Researcher: The target is catechol 2,3-dioxygenase from Bacillota. Its site combines strands, loops and a stretch of helix, with several aromatic side chains. The binder is a 69-residue minibinder.

Target sequence: MIRSLSHVCIVVRDYDEALQWYTEKLGLTIKVNESNGSGFRWVTVSPKGQENVEIVLYQTSPDEKDPALKQVGMTSGWVFDTDNCKQTVEELRQKGVQILMEPNYAPWGTQAVFTDLYGNKFVLVEPRTFTQQELDEFENWDPTER

Starting binder: SSIRAEVFFTLPDFFNQSIFAADSIKEIDEIREDFDKPGAKYENAESDEELEKTLKEAYDLAEKFILNK

Predicted starting complex, target first:
Amino acid sequence: MIRSLSHVCIVVRDYDEALQWYTEKLGLTIKVNESNGSGFRWVTVSPKGQENVEIVLYQTSPDEKDPALKQVGMTSGWVFDTDNCKQTVEELRQKGVQILMEPNYAPWGTQAVFTDLYGNKFVLVEPRTFTQQELDEFENWDPTER
Amino acid sequence: SSIRAEVFFTLPDFFNQSIFAADSIKEIDEIREDFDKPGAKYENAESDEELEKTLKEAYDLAEKFILNK
Repeated sequence: MIRSLSHVCIVVRDYDEALQWYTEKLGLTIKVNESNGSGFRWVTVSPKGQENVEIVLYQTSPDEKDPALKQVGMTSGWVFDTDNCKQTVEELRQKGVQILMEPNYAPWGTQAVFTDLYGNKFVLVEPRTFTQQELDEFENWDPTER
Repeated sequence: SSIRAEVFFTLPDFFNQSIFAADSIKEIDEIREDFDKPGAKYENAESDEELEKTLKEAYDLAEKFILNK
């Protein structure tokens, strides 16, 4: 059976511009930055300390034929975790990252929203610690038995 | 006991989907404000009936921000 999700893709306009942005603004770490003699380039980044995932930077062009890979700014559905949402948002702001929603408390954690250089929206979450009562109640819940 | 878990996991999913569907900063502000209400009701709920009402509100918000854009 499927073991893990190891790679996700984000469409970029330029490899080096995107590498600089994601490493300097989000603190992502370069995992692979290789090229061969044919013009193909393999560029991936990941969160520091998360070895089980690589974010593949796919450089699009005006000649791109696949509509799913043609435009930047079309990535959706990503949620990043942080240990401290207020501190992380302040660091992102100081680096010039656009903040669309300030840290806001919710029962499942403190959440914020920011964008990358292409306007992709990302949700940022500081998860909260569950009480023992919550852990006991949630452990046996089966969403398929409704 | 399953209704409390259902509300707890449904609210963040609908919140995130609403954010991803949003077209403007104004809509993001509306999502934040509107989701605060069922969040508070979840924390203060003392009965399954209150939680079922909160779940209904979560579905109404998903209809507003995701389905009826």

How do they meet?

Modeller: The binder's first helix runs from target F138 and W141, past W108, to the strands around V123. Its second helix lies against target L100, M101, N104, Y105 and P107. All structures and outcomes here are computed predictions about the interface, not measurements. Each variant is compared with the template, the best design so far.

Researcher: Take S to I at position 1, where the binder's terminal serine has no lasting target contact. True or false: this variant would outperform the template in binding.

Modeller: False, it is predicted to underperform by far. Isoleucine finds no lasting partner either, and binder N16, I19 and F20 lose their hydrogen bonds to target Q111 and K121. The local contacts don't explain those distant losses.

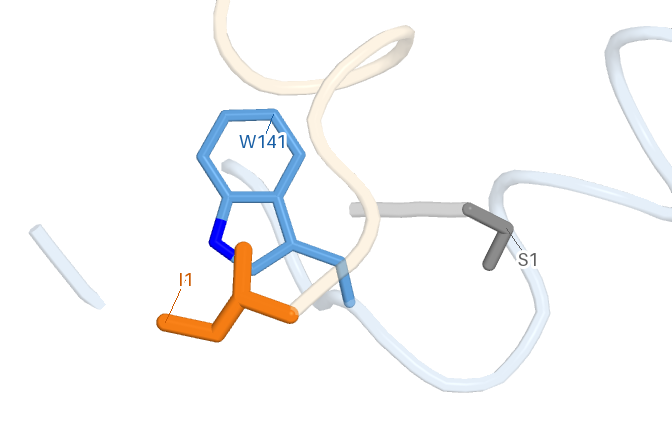
S to I at position 1 near target W141, with the old binder laid onto the new pose: old side chain gray, new one orange, target residues blue. Each close-up shows one of several predicted models, with close polar atoms joined by dashes; only those that persist from model to model count as bonds in the text.

Researcher: In the second helix, binder E43 hydrogen-bonds to target Y105 and rests against Y105 and P107. Does E to D at position 43 retain, exceed or fall short of the template's binding?

Modeller: It falls far short in the prediction, with no reliable placement on the target. Aspartate keeps the charge but is one carbon shorter, so it may reach target Y105 poorly in this template.

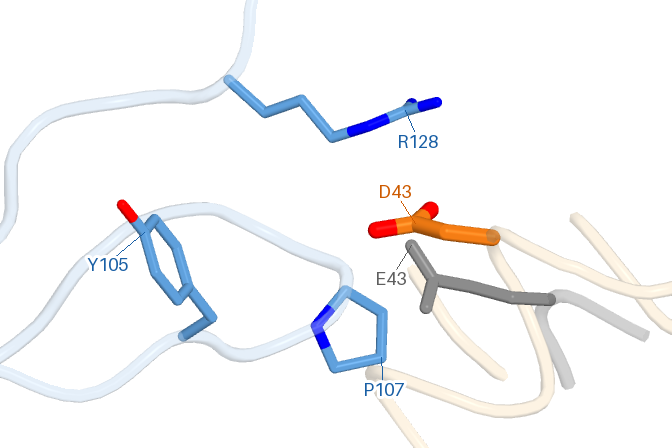
E to D at position 43, with target Y105, P107 and R128.

Researcher: Binder F9, in the first helix, lies against target F138 and W141. Should I expect F to D at position 9 to boost binding?

Modeller: No, expect a decline. Aspartate forms a salt bridge with target R146, but both aromatic contacts go, as does binder N16's hydrogen bond to target Q111. The charge pair probably cannot repay the lost nonpolar packing.

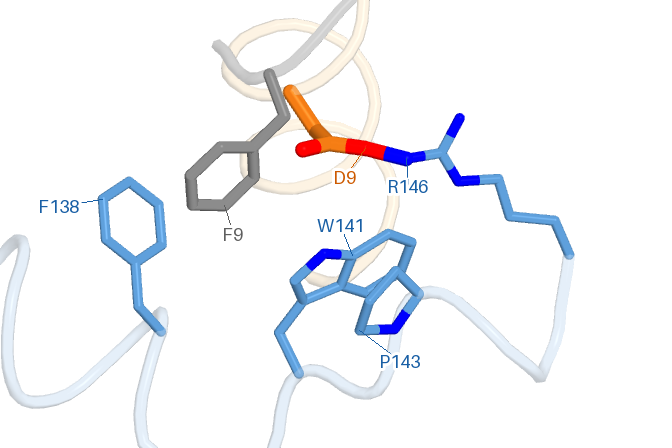
F to D at position 9, with target F138, W141, P143 and R146.

Researcher: Early in that helix, binder R4 forms a salt bridge with target E137. Would you expect R to N at position 4 to loosen the hold?

Modeller: Yes, the predicted hold loosens greatly, and the binding geometry becomes uncertain. Short, neutral asparagine cannot make that salt bridge, which may help position this end of the helix.

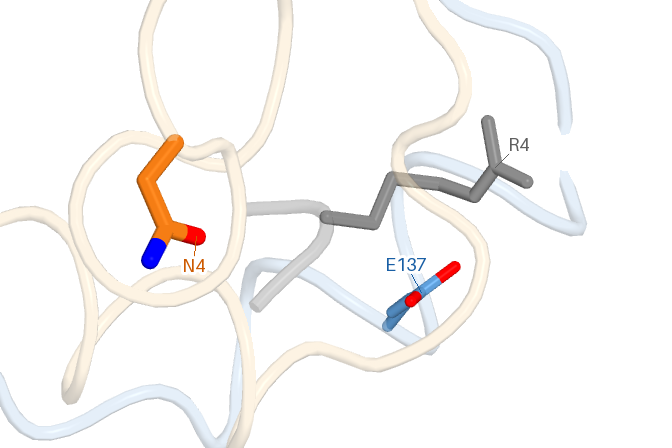
R to N at position 4 near target E137, overlaid on the template's pose.

Researcher: Binder F8 nestles among target W108, F130 and F138. Does F to L at position 8 strengthen or weaken the complex?

Modeller: Neither appreciably, as modelled, so the template stays. Leucine keeps those partners and also touches target P107, suggesting that a hydrophobic side chain can serve here without a ring.

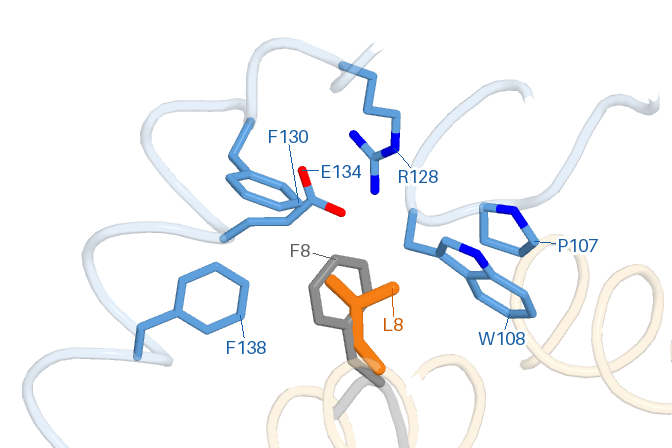
F to L at position 8, with target P107, W108, F130 and F138.

Researcher: Binder A5 sits against target F138 and W141. Evaluate the effect of A to F at position 5 on affinity.

Modeller: Predicted affinity drops sharply, and no dependable bound arrangement emerges. Alanine's methyl group probably lets the first helix approach those rings closely, leaving little room for phenylalanine.

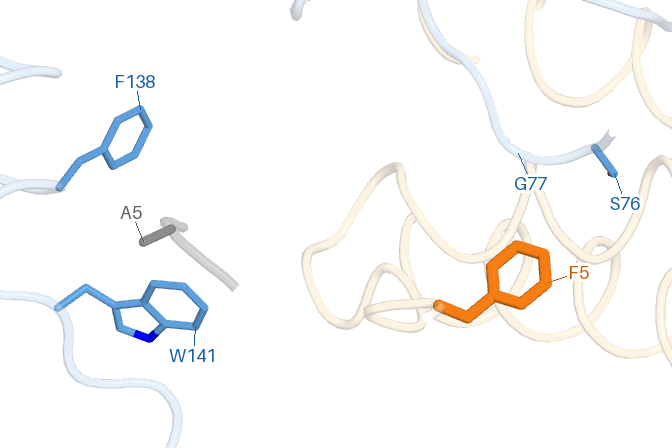
A to F at position 5 near target S76, G77, F138 and W141, overlaid on the template's pose.

Researcher: Now combine R to K at position 32 with Y to S at position 42, both in the second helix. The arginine touches target M101 and N104, and the tyrosine target P107. True or false: this variant would outperform the template.

Modeller: False, it is expected to bind far less well, and its placement is unclear. Losing arginine's broad tip or tyrosine's ring could cost packing, but the effects cannot be separated.

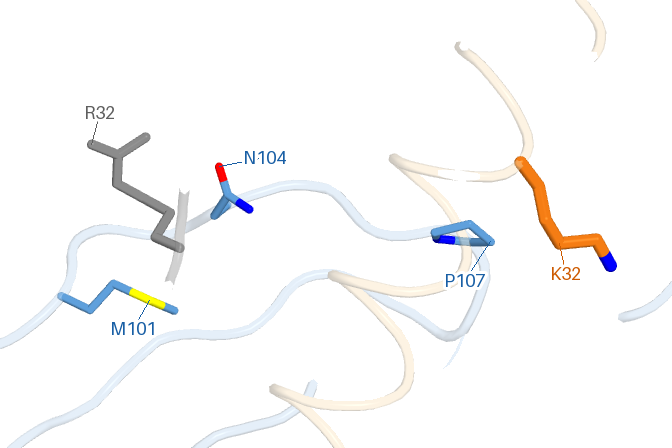
R to K at position 32 near target M101, N104 and P107, overlaid on the template's pose.

Researcher: Binder I25 meets target L100, while binder E43 meets target Y105 and P107. With I to V at position 25 and E to Y at position 43, does binding match, exceed or fall short of the template's?

Modeller: Predicted binding falls far short, with no trustworthy contacts to inspect. Valine may be too short for target L100, or tyrosine may fit poorly beside target Y105. Either or both could be responsible.

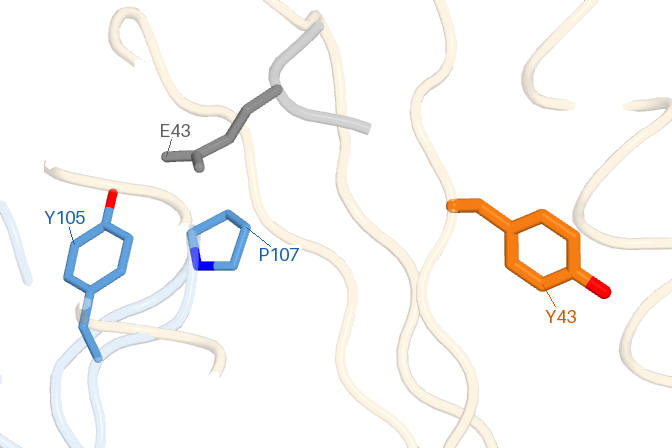
E to Y at position 43 near target Y105 and P107, overlaid on the template's pose.

Researcher: Binder D36, in the second helix, hydrogen-bonds to target N104. Should I expect a boost from D to T at position 36 together with E to D at position 43, beside target Y105 and P107?

Modeller: No, expect a steep decline, with the binder's position unresolved. The mutation at 43 already does that alone in this template, so threonine's own effect is unknown.

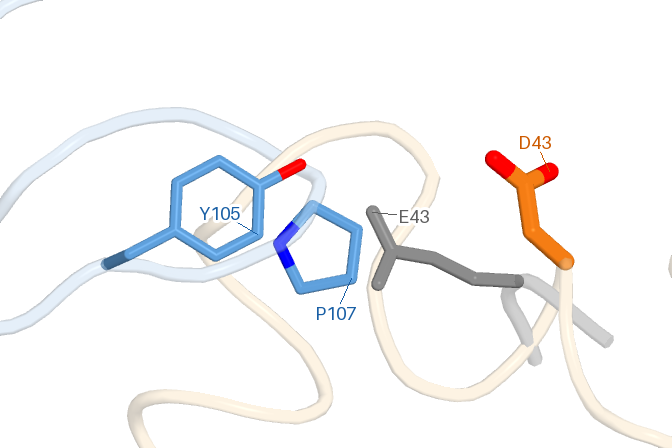
E to D at position 43 near target Y105 and P107, overlaid on the template's pose.

Researcher: Return to binder F8, among target W108, F130 and F138. Would you expect F to I at position 8 to loosen the hold?

Modeller: Yes, the modelled hold is much looser, and no convincing fit appears. Since leucine is tolerated, shape is the likely cause: isoleucine branches next to the backbone, which suits a helix less well and may fit these rings awkwardly.

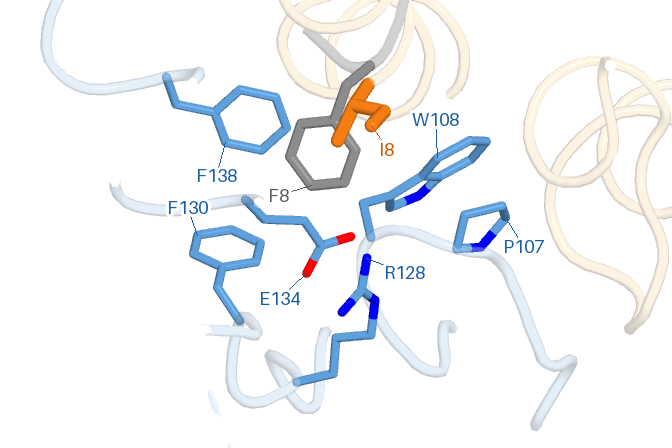
F to I at position 8 near target W108, F130 and F138, overlaid on the template's pose.

Researcher: Binder P12, within the first helix, leans on target W108. Does P to R at position 12 strengthen or weaken the complex?

Modeller: It strengthens the predicted complex, and this variant becomes the template. Arginine still contacts target W108, and binder F8 now also reaches target P107. Replacing proline may relieve helical strain, while arginine's long chain and flat, charged tip suit a tryptophan ring.

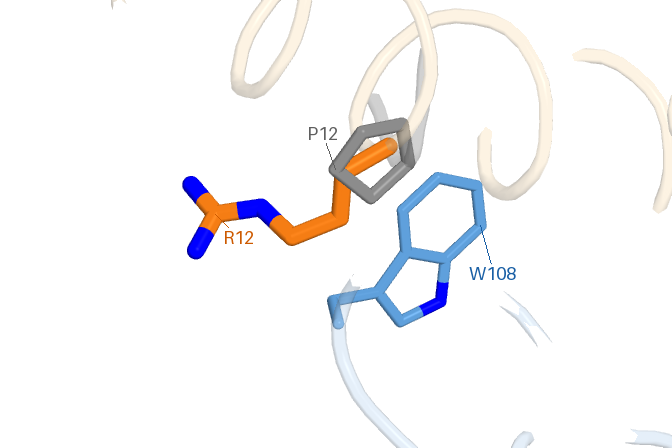
P to R at position 12, with target W108.

Researcher: In this template, binder F8 touches target P107, W108, F130 and F138. Evaluate the effect of F to L at position 8 here.

Modeller: There is no discernible effect on computed affinity, so F8 stays. Leucine keeps the same partners, and binder S2 gains contact with target W141. Again, the ring seems dispensable.

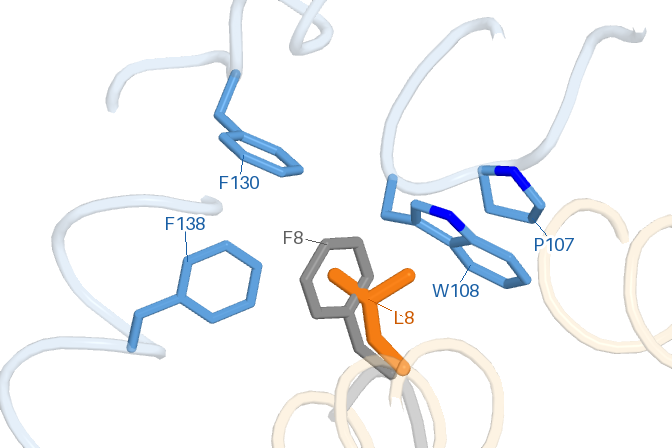
F to L at position 8, with target P107, W108, F130 and F138.

Researcher: Pair D to R at position 36 with E to D at position 43. The old aspartate bonds to target N104, and the glutamate contacts target Y105 and P107. True or false: this variant would outperform the template.

Modeller: True, it is predicted to bind better, and both mutations join the template. Binder R36 has no persistent target contact, while binder D43 keeps the hydrogen bond and packing with target Y105 but loses P107. These contacts don't explain the gain. Aspartate at 43 fares badly in the starting sequence, so it seems to depend on binder R12, R36 or both.

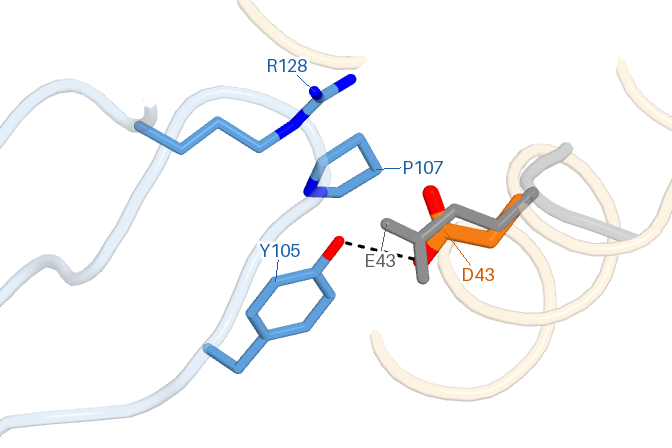
E to D at position 43, with target Y105, P107 and R128.

Researcher: Binder F9 touches target F138 and W141, and binder I28, in the second helix, touches target L100 and M101. With F to D at position 9 and I to F at position 28, does the variant retain, exceed or fall short of the template's binding?

Modeller: It is predicted to fall far short, without a credible bound position. Aspartate at 9 is unfavorable alone in the starting sequence, and phenylalanine at 28 might add crowding, though its share is unknown.

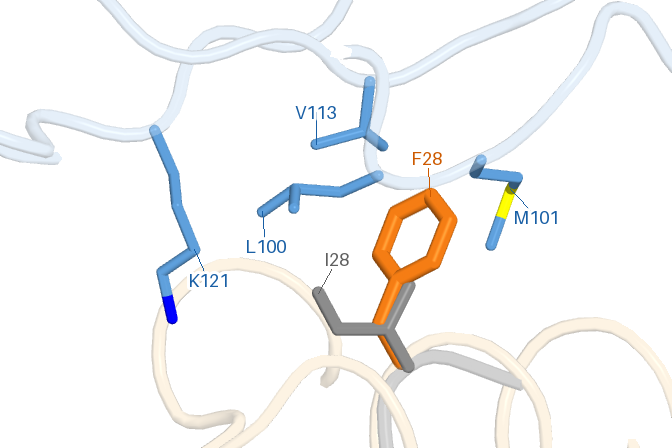
I to F at position 28 near target L100, M101, V113 and K121, overlaid on the template's pose.

Researcher: Binder S2 only grazes target E137 and W141, while binder R12 lies on target W108. Should I expect S to T at position 2 plus R to A at position 12 to boost binding?

Modeller: No, expect a decline. Threonine contacts target N140 and W141, alanine still touches target W108, and binder Y42 gains a hydrogen bond to target E134. Arginine may cover the tryptophan better than alanine does, but neither mutation is isolated here.

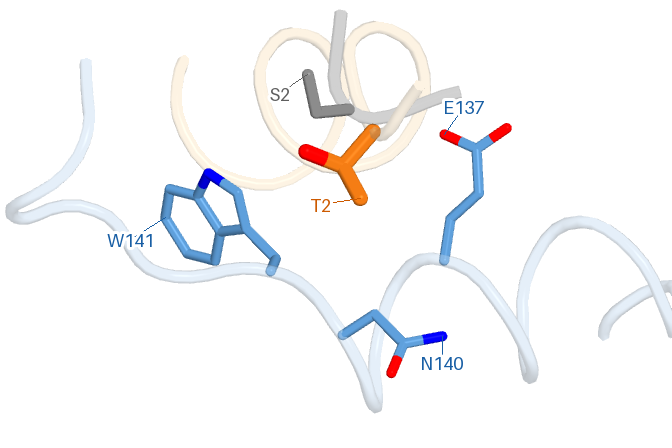
S to T at position 2, with target E137, N140 and W141.

Researcher: Binder L11, in the first helix, also rests on target W108. Would you expect L to M at position 11 to loosen the hold?

Modeller: Yes, the predicted hold loosens, although methionine keeps that contact and binder N16 regains a hydrogen bond to target Q111. The more flexible methionine may fit the ring less snugly.

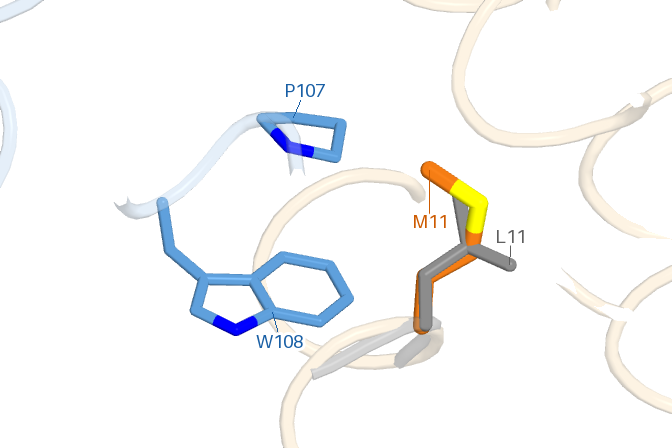
L to M at position 11, with target P107 and W108.

Researcher: Which design comes out best overall?

Modeller: The one carrying P to R at position 12, D to R at position 36 and E to D at position 43. It is predicted to bind far better than the start, with a confidently modelled interface.

Final binder: SSIRAEVFFTLRDFFNQSIFAADSIKEIDEIREDFRKPGAKYDNAESDEELEKTLKEAYDLAEKFILNK

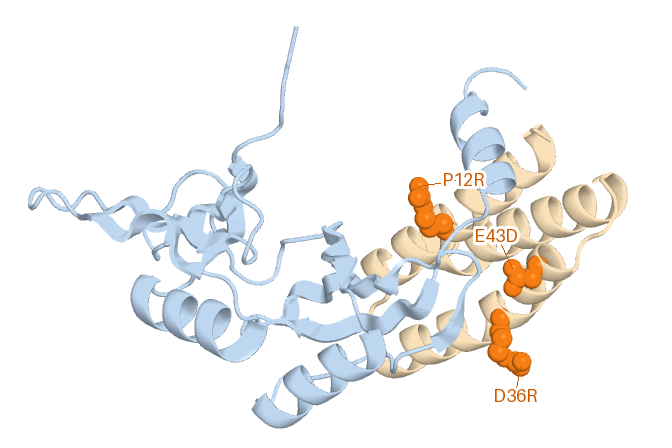
The final complex, with the target pale blue, the binder pale orange and side chains that differ from the start as orange spheres.

Researcher: What does this target want from a binder?

Modeller: The predictions favor a first helix fitted closely to target W108, F130, F138 and W141. On the binder, that means small A5, phenylalanine or leucine at 8, aromatic F9, leucine at 11 and arginine at 12, with R4 facing target E137. Binder F15, I19 and F20 extend the nonpolar packing, and the backbone around 19 to 22 bonds to target K121, though no variant tests these.

Along the second helix, the favored design keeps binder I25, I28 and R32 against target L100, M101 and N104, and binder Y42 on target P107, although mutations there come only in pairs. Binder position 43 suits an acid that bonds to target Y105, with aspartate favored only alongside binder R12 and R36.

The predictions argue against isoleucine at binder position 1 or 8, asparagine at 4, a bulky ring at 5, aspartate at 9 and methionine at 11. They also suggest judging each mutation in its own template, since an added contact does not guarantee better predicted binding.